An antibody against this site has to solve two chemical problems at once: covering hydrophobic side chains on a helical surface, and accommodating the acids and lysines around them, which are costly to pull out of water without a partner. The target is the phosphopantetheine attachment site from Ruminiclostridium cellobioparum.

Target sequence: MIQEKIKHIIAKNLDLQVPLQDIRIDTKLADIGISSITFIKIIVAIETEFDFQFDDVNLDYGKYPDLGSLISYVQFKVNE

Starting antibody Fv: VH: EVQLVESGGGLVQPGGSLRLSCAASGFSISRHLMHWVRQAPGKGLEWVGWINAYYGLTDYADSVKGRFTISADTSKNTAYLQMNSLRAEDTAVYYCARLLGKRTLEEYWGQGTLVTVSS VL: DIQMTQSPSSLSASVGDRVTITCRASQDILDNLAWYQQKPGKAPKLLIYSASSLLSGVPSRFSGSGSGTDFTLTISSLQPEDFATYYCQQDYAVTYTFGQGTKVEIK

Predicted starting complex, target first:
């Protein structure tokens, strides 16, 4: 459910560079079409959906080379 | 204890402007989305918009885009709804709300403030 | 904006009746659906979140089901305090929307 919700959040906040079905956990965020600007919109949507706030050190787009790394952080915060 | 108190409602002429306030206590508005929801007399609920005060982001229903602006003053822990170019169909009770946090399982609404747009 | 269509717009029922209200989304919203109860002069009260999760303190006669585009609120045995207007609300999109409401009236 977390992975599916995150993929849908990404899809509704930008025009995807690849079909949603082709996005995998090792897909790079830039290859999905996520930029530094759209990243903040995605953070807001994730915080709203999962009811937590990103730690300041994890607001850095560069911390997330791929989708799986973002999902792992969200899973960590949800289970805290 | 969490409280939300709306104020600033009243009678205004078509084409006029009005600013509503939502004073929050018991939590920081920088930590939660603040929503505005309205209900015309005898009609259903209509979501108006939200603000994320921490990131400075807002979004609005299509019916109010370009006419309404949501803002916040975190030092006063207060959200605002600036309504411009008011129309008769904007007549409603306006609620502010902190809608459900899916982990905290808490939702809070104000009592509402009536805005009447009439000659 | 995602359109939320409730059915019926109103219904008449007796105490003890089973009541079913449906809500259809104009696109797939997963389980991002809430049900609200509202009585005249009061702010809405949340009953169900995430399509089927009952909020603490809400009577067990209320249940929600569905996912995707089609959702149902069921009251298994209507009580006098359940005569109210019910709204579905999606929180999937960046912009939220409510259904038009279903008024449950005494027969």
């Amino acid at each position: 459910m977390i992975q599916e919700k995150i993929k849908h959040i990404i899809a509704k906040n930008l025009d995807l560079q690849v079909p949603l079905q082709d996005i995998r956990i090792d897909t790079k965020l830039a290859d999905i079409g996520i930029s530094s600007i759209t990243f903040i919109k995605i953070i807001v949507a994730i915080e709203t959906e999962f009811d937590f706030q990103f730690d300041d050190v994890n607001l850095d787009y560069g911390k997330y080379p791929d989708l799986g790394s973002l999902i792992s952080y969200v899973q960590f915060k949800v289970n805290e | 204890e969490v409280q939300l108190v709306e104020s600033g409602g009243g009678l205004v002429q078509p084409g006029g402007s009005l600013r509503l306030s939502c004073a929050a206590s018991g939590f920081s508005i920088s930590r939660h989305l603040m929503h505005w929801v309205r209900q015309a007399p005898g009609k259903g609920l209509e979501w108006v918009g939200w603000i994320n005060a921490y990131y400075g982001l807002t979004d609005y229903a299509d019916s109010v885009k370009g006419r309404f602006t949501i803002s916040a003053d975190t030092s006063k822990n207060t959200a605002y709804l600036q309504m411009n170019s008011l129309r008769a169909e904007d007549t409603a009770v306006y609620y502010c709300a902190r809608l459900l946090g899916k982990r905290t399982l808490e939702e809070y609404w104000g009592q509402g403030t009536l805005v009447t747009v009439s000659s | 904006d995602i359109q939320m269509t409730q059915s019926p717009s109103s219904l008449s029922a007796s105490v003890g009746d089973r009541v079913t209200i449906t809500c259809r989304a104009s696109q797939d919203i997963l389980d991002n659906l809430a049900w609200y109860q509202q009585k005249p002069g009061k702010a809405p009260k949340l009953l169900i979140y995430s399509a089927s999760s009952l909020l603490s303190g809400v009577p067990s006669r209320f249940s929600g089901s569905g996912s995707g585009t089609d959702f149902t609120l069921t009251i298994s045995s209507l009580q006098p305090e359940d005569f109210a207007t019910y709204y579905c609300q999606q929180d999937y999109a960046v912009t939220y929307t409510f259904g038009q409401g279903t008024k449950v009236e005494i027969k």

Every structure here is a prediction, and every verdict on binding comes from scoring the modelled interface, with nothing measured. Binder residues are marked VH or VL and numbered sequentially along each chain, without an antibody numbering scheme. Each step makes substitutions in the parent sequence, the best design so far.

Q: VH Y55 lies against target I40, I43, V44 and L59 and hydrogen bonds to E47, while VL L30 rests on target E4, K5 and H8. What does VH Y55T with VL L30I do?

A: It is predicted to diminish binding sharply, and no reliable pose emerges. Threonine is probably too small to cover the hydrophobic patch, though the two substitutions are not tested separately.

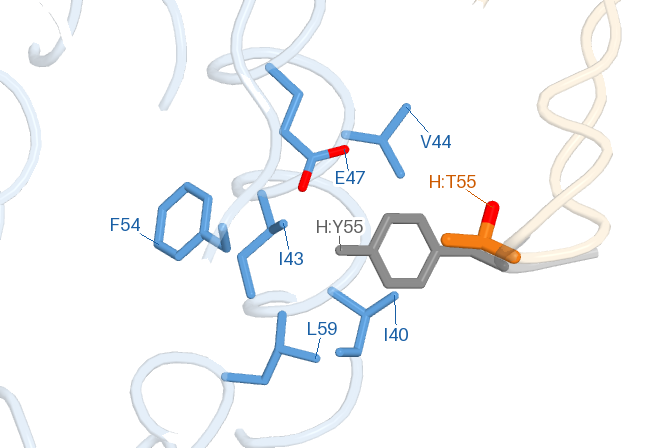
VH Y55T overlaid on the parent pose near target I40, I43, V44 and L59, with the old side chain gray, the new one orange and target residues blue. These views use one predicted model apiece and draw its polar contacts as dashes; the text follows the consensus of the predictions, so the two can differ.

Q: VH T104 hydrogen bonds to target D51 through both backbone and side chain, and VL D31 forms a salt bridge with target K5. How does VH T104Q with VL D31G fare?

A: It is far inferior by the score, and its placement is uncertain. Glycine cannot form the salt bridge, and glutamine may be too long to reproduce threonine's hydrogen bond.

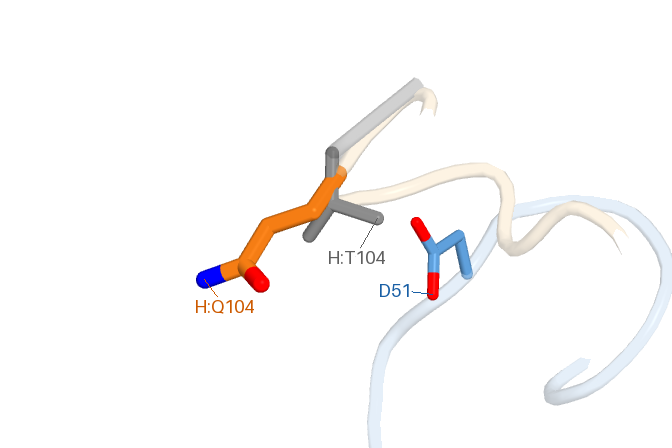
VH T104Q overlaid on the parent pose beside target D51.

Q: VH R103 sits against target D51 and hydrogen bonds to it, VH G101 just grazes that aspartate, and VL D91 grazes target E49. What about VH G101L/R103S with VL D91P?

A: Predicted binding falls steeply, with no trustworthy complex. Serine lacks arginine's reach, and replacing a glycine or adding a proline could reshape either loop.

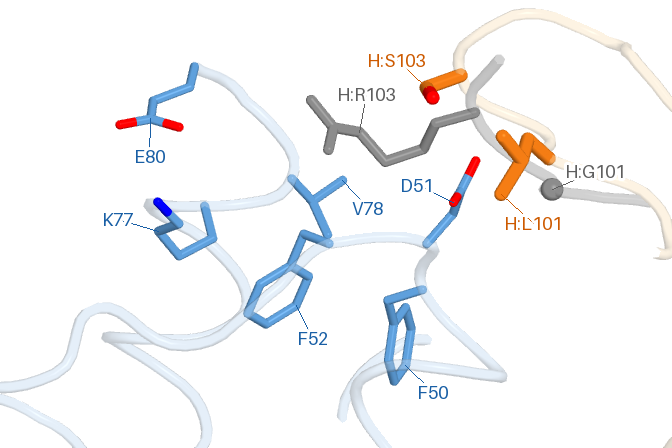
VH G101L/R103S overlaid on the parent pose near target F50, D51 and V78.

Q: VH G101 brushes target D51, VL L30 covers target E4, K5 and H8, and VL N32 lightly touches target K5 and E49. What follows from VH G101E with VL L30K/N32D?

A: The variant is much inferior by the score and cannot be placed confidently. Repulsion is plausible, since the new acids would lie near target D51 and E49, and the lysine near target K5.

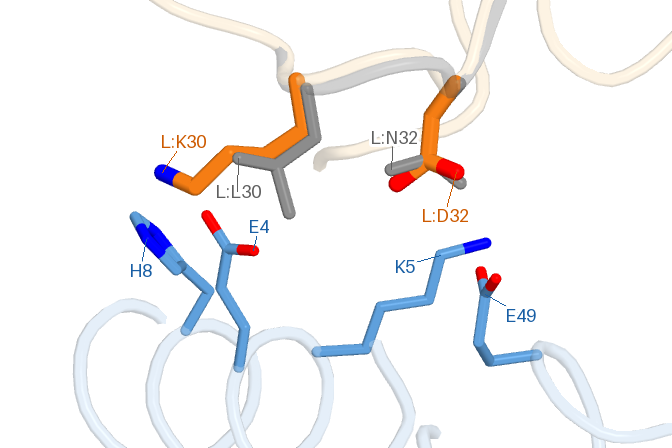
VL L30K/N32D overlaid on the parent pose near target E4, K5, H8 and E49.

Q: VH H32 has no consistent target contact, and VH Y54 hydrogen bonds to target D56. What is the effect of VH H32I/Y54K?

A: It is predicted to boost binding and becomes the parent sequence. VH I32 still has no consistent contact, and VH K54 only skims target Q53, F54 and D56. Lysine may suit the acidic surroundings, but the contacts do not explain the gain.

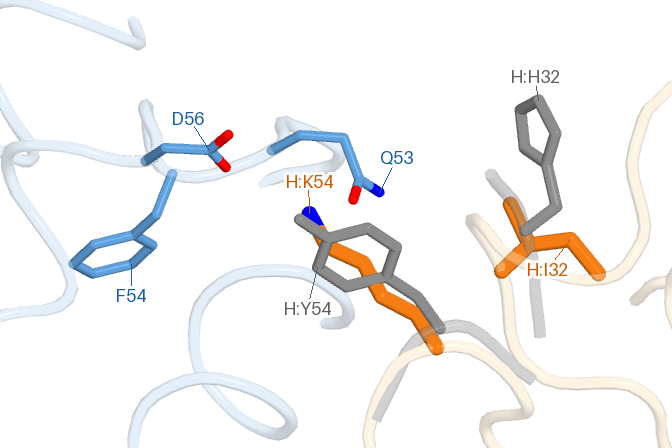
VH H32I/Y54K with target Q53, F54 and D56.

Q: VH K102 forms a salt bridge with target E49 while lying near target K5, and VH R103 rests on target F50 and D51. Both hydrogen bond to that aspartate through their backbones. How does VH K102R/R103Y compare?

A: It is far inferior by the score, with no dependable pose. Arginine keeps lysine's charge but changes its shape, and tyrosine removes a positive charge beside an acid. Either might unsettle CDR-H3.

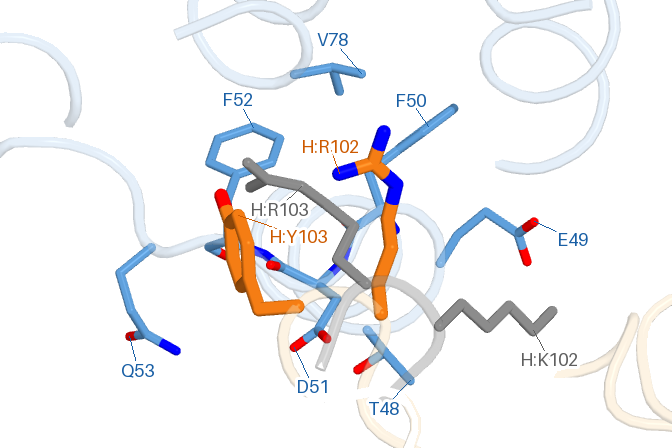
VH K102R/R103Y overlaid on the parent pose near target E49, F50 and D51.

Q: VH K102 pairs with target E49, VL D31 pairs with target K5, and VL L30 lies over target E4, K5 and H8. What happens with VH K102R and VL L30K/D31E?

A: The set is predicted to diminish binding greatly, and the docking is uncertain. Both salt bridges would have to accommodate longer side chains, and the added lysine may repel target K5.

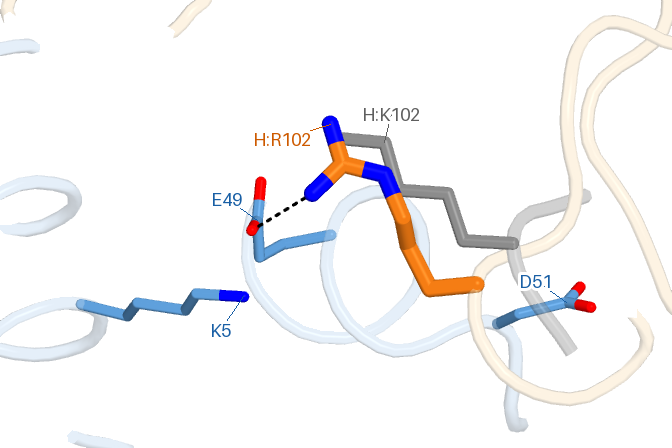
VH K102R with target K5, E49 and D51.

Q: VH L33 touches target T48, and VH R103 engages target F50 and D51. Where does VH L33W/R103K lead?

A: To a design much inferior by the score, without a credible pose. Tryptophan may crowd target T48, while lysine preserves charge but lacks arginine's broad hydrogen-bonding head.

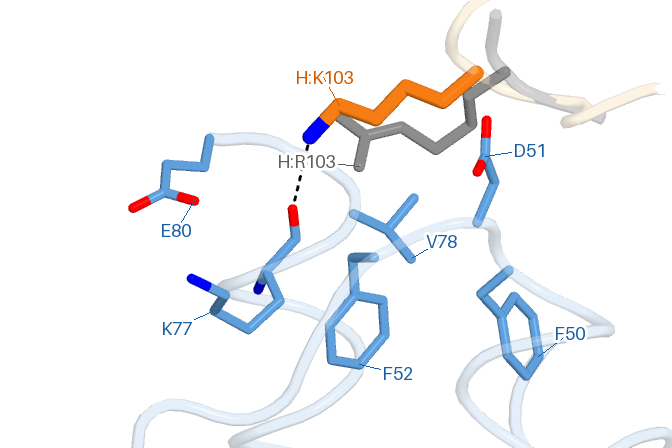
VH R103K with target F50, D51, K77 and V78.

Q: VH G101 grazes target D51, VH R103 hydrogen bonds to it, and VL A93 just reaches target K12. What does VH G101H/R103E with VL A93W do?

A: Predicted binding drops heavily, and no convincing complex forms. Glutamate beside target D51 is a likely liability, although the two added rings could also clash.

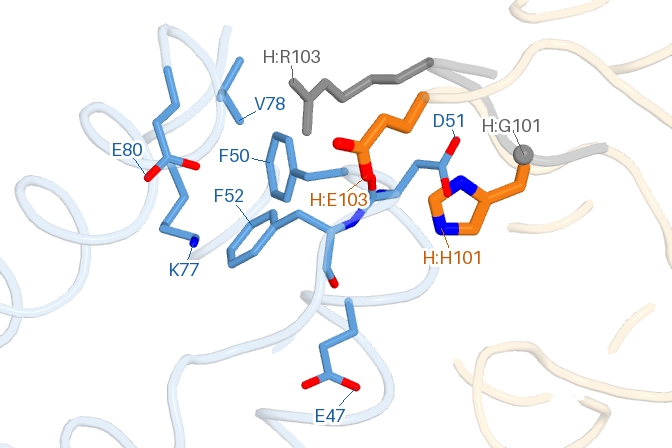
VH G101H/R103E overlaid on the parent pose near target F50, D51 and E80.

Q: VH R31 leans on target Q53 and hydrogen bonds to it through its backbone, while VH L33 contacts target T48. How does VH R31H/L33R fare?

A: It is far inferior by the score. Yet VH H31 touches and hydrogen bonds to target Q53, and VH R33 does the same with target T48. These contacts do not account for the loss, though partly burying arginine without a countercharge might.

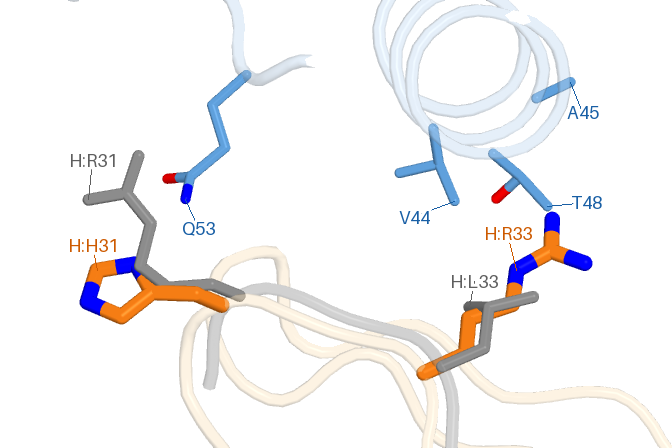
VH R31H/L33R with target V44, A45, T48 and Q53.

Q: VH R31 contacts target Q53, VH Y55 covers the hydrophobic patch and hydrogen bonds to target E47, and VH G101 skims target D51. What comes of VH R31Y/Y55F/G101R?

A: It is predicted to boost binding greatly and becomes the parent sequence. VH R101 forms a salt bridge with target D51, VH F55 covers the patch without the bond to target E47, and VH Y31 stays against target Q53. Elsewhere, CDR-H3 gives up some backbone hydrogen bonds with target D51, VH R103 gains one to the backbone of target K77, and VL A93 settles against target I9 and K12. The new charge pair is an attractive explanation, but credit belongs to the set.

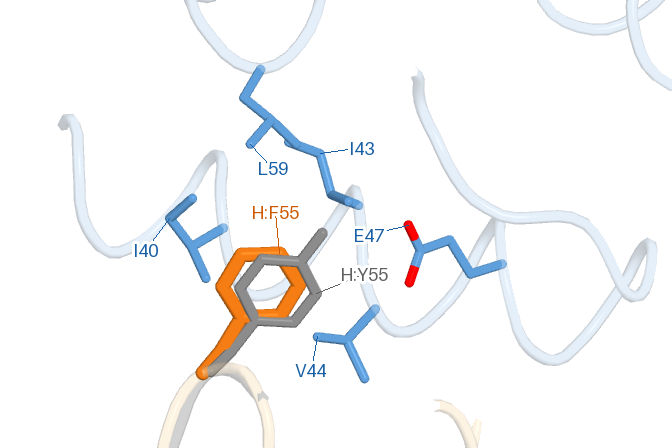
VH Y55F with target I40, I43, V44, E47 and L59.

Q: VH R101 now pairs with target D51, and VL L30 still spans target E4, K5 and H8. What about VH R101G with VL L30F?

A: This is much inferior by the score. Glycine hardly reaches target D51, VL F30 retains only target H8, and VL D31 loses its salt bridge to target K5. New contacts, including a bridge from VH K54 to target E47, apparently cannot offset the losses on both chains.

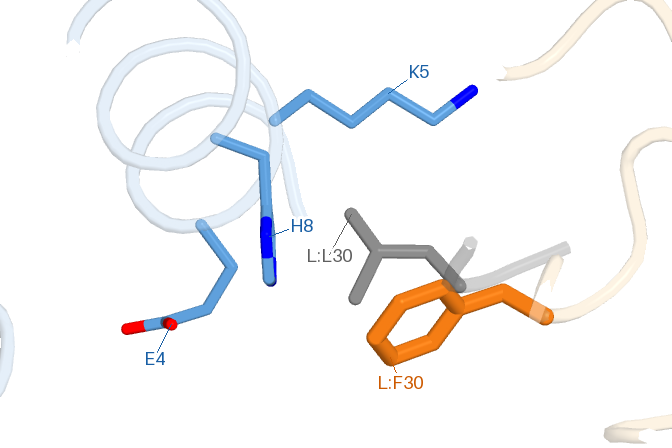
VL L30F with target E4, K5 and H8.

Q: VH F55 covers the hydrophobic patch, VH R103 contacts target F50, D51, K77 and V78, and VL Y92 hydrogen bonds to target H8. How does VH F55L/R103Y with VL Y92H compare?

A: It is predicted to diminish binding severely, leaving the pose in doubt. Leucine and histidine offer less surface than the residues they replace, and tyrosine probably cannot reproduce arginine's bonds to the target backbone.

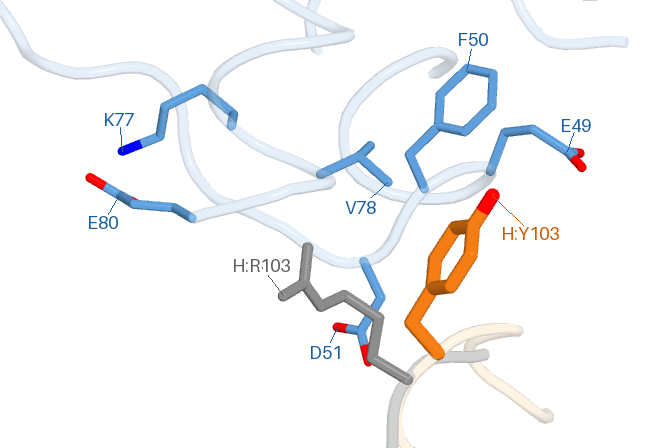
VH R103Y overlaid on the parent pose near target F50, D51, K77 and V78.

Q: VH N52 touches target V44, VH K54 skims target Q53, F54 and D56, and VL V94 rests on target A45 and T48. What does VH N52H/K54Y with VL V94N do?

A: It is about level by the score, so the parent sequence stays. VH H52 keeps target V44, VH Y54 has no consistent contact, and VL N94 keeps only target A45. VH T104 regains a backbone bond to target D51, perhaps balancing some lost packing on target I43 and V44.

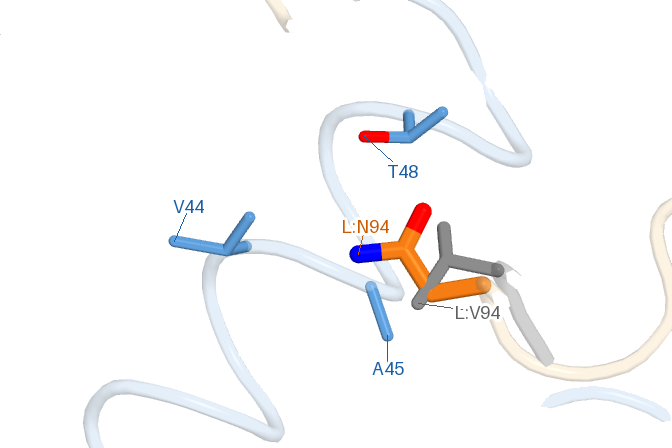
VL V94N with target V44, A45 and T48.

Q: VH R101 and VL D31 form salt bridges with target D51 and K5, respectively. What is the effect of VH R101N with VL D31W?

A: The pair is far inferior by the score and yields no reliable pose. Each substitution removes a complementary charge, the likeliest cause, though tryptophan's bulk may contribute.

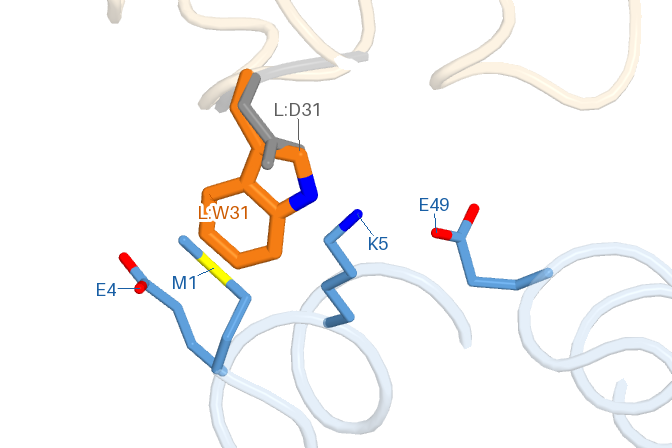
VL D31W overlaid on the parent pose near target M1, E4, K5 and E49.

Q: VL L30 lies on target E4, K5 and H8, and VL V94 on target A45 and T48. How does VL L30I/V94N fare?

A: It is superior by the score and is carried forward. VL I30 keeps the same partners, VL N94 retains target A45, and VH T104 recovers its backbone bond to target D51, although VL D91 now sits near the like-charged target E49. A subtle adjustment of fit may be responsible, but the contacts give no clear reason. Isoleucine's acceptability here suggests that VH Y55T drove the loss in the first step.

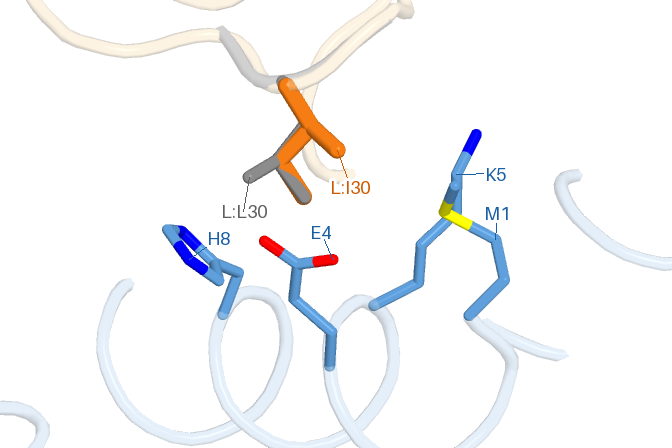
VL L30I with target M1, E4, K5 and H8.

That step gives the best design overall, far superior to the start by the score and with a confidently predicted interface. It carries VH R31Y/H32I/Y54K/Y55F/G101R and VL L30I/V94N.

Final sequence: VH: EVQLVESGGGLVQPGGSLRLSCAASGFSISYILMHWVRQAPGKGLEWVGWINAKFGLTDYADSVKGRFTISADTSKNTAYLQMNSLRAEDTAVYYCARLLRKRTLEEYWGQGTLVTVSS VL: DIQMTQSPSSLSASVGDRVTITCRASQDIIDNLAWYQQKPGKAPKLLIYSASSLLSGVPSRFSGSGSGTDFTLTISSLQPEDFATYYCQQDYANTYTFGQGTKVEIK

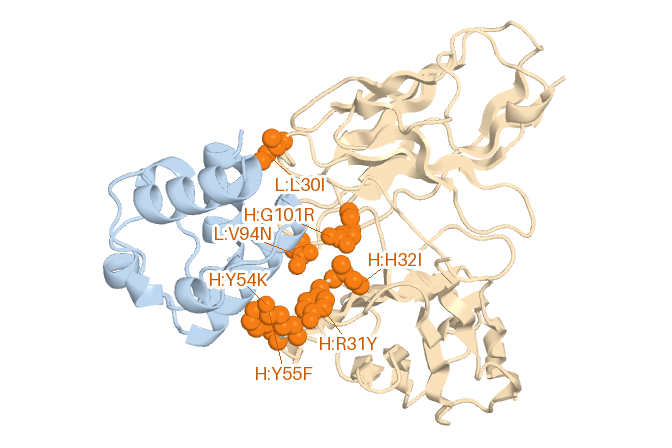
The final complex, with the target pale blue, the binder pale orange and side chains that differ from the start as orange spheres.

What does this target want from a binder? Because substitutions come in groups, preferences at single positions are inferences. The predictions favor an aromatic ring at VH 55 over target I40, I43, V44 and L59, with no need for a hydroxyl, supported by VH W50, N52 and L57. They also favor a basic CDR-H3: VH R101 paired with target D51, VH K102 with target E49, and VH R103 reaching the backbone of target K77 and V78, with VH T104 adding a backbone bond to target D51. On the target's first helix, they favor an aliphatic residue at VL 30, aspartate at VL 31 for target K5, and tyrosine at VL 92 for target H8.

The predictions disfavor designs that lose the ring at VH 55, replace VH R103 even with lysine, put acids beside target D51, or place a bulky or charged residue at VH 33 or VL 30. The best modelled binding comes from covering the hydrophobic patch while giving the neighbouring charges partners of opposite sign and suitable reach.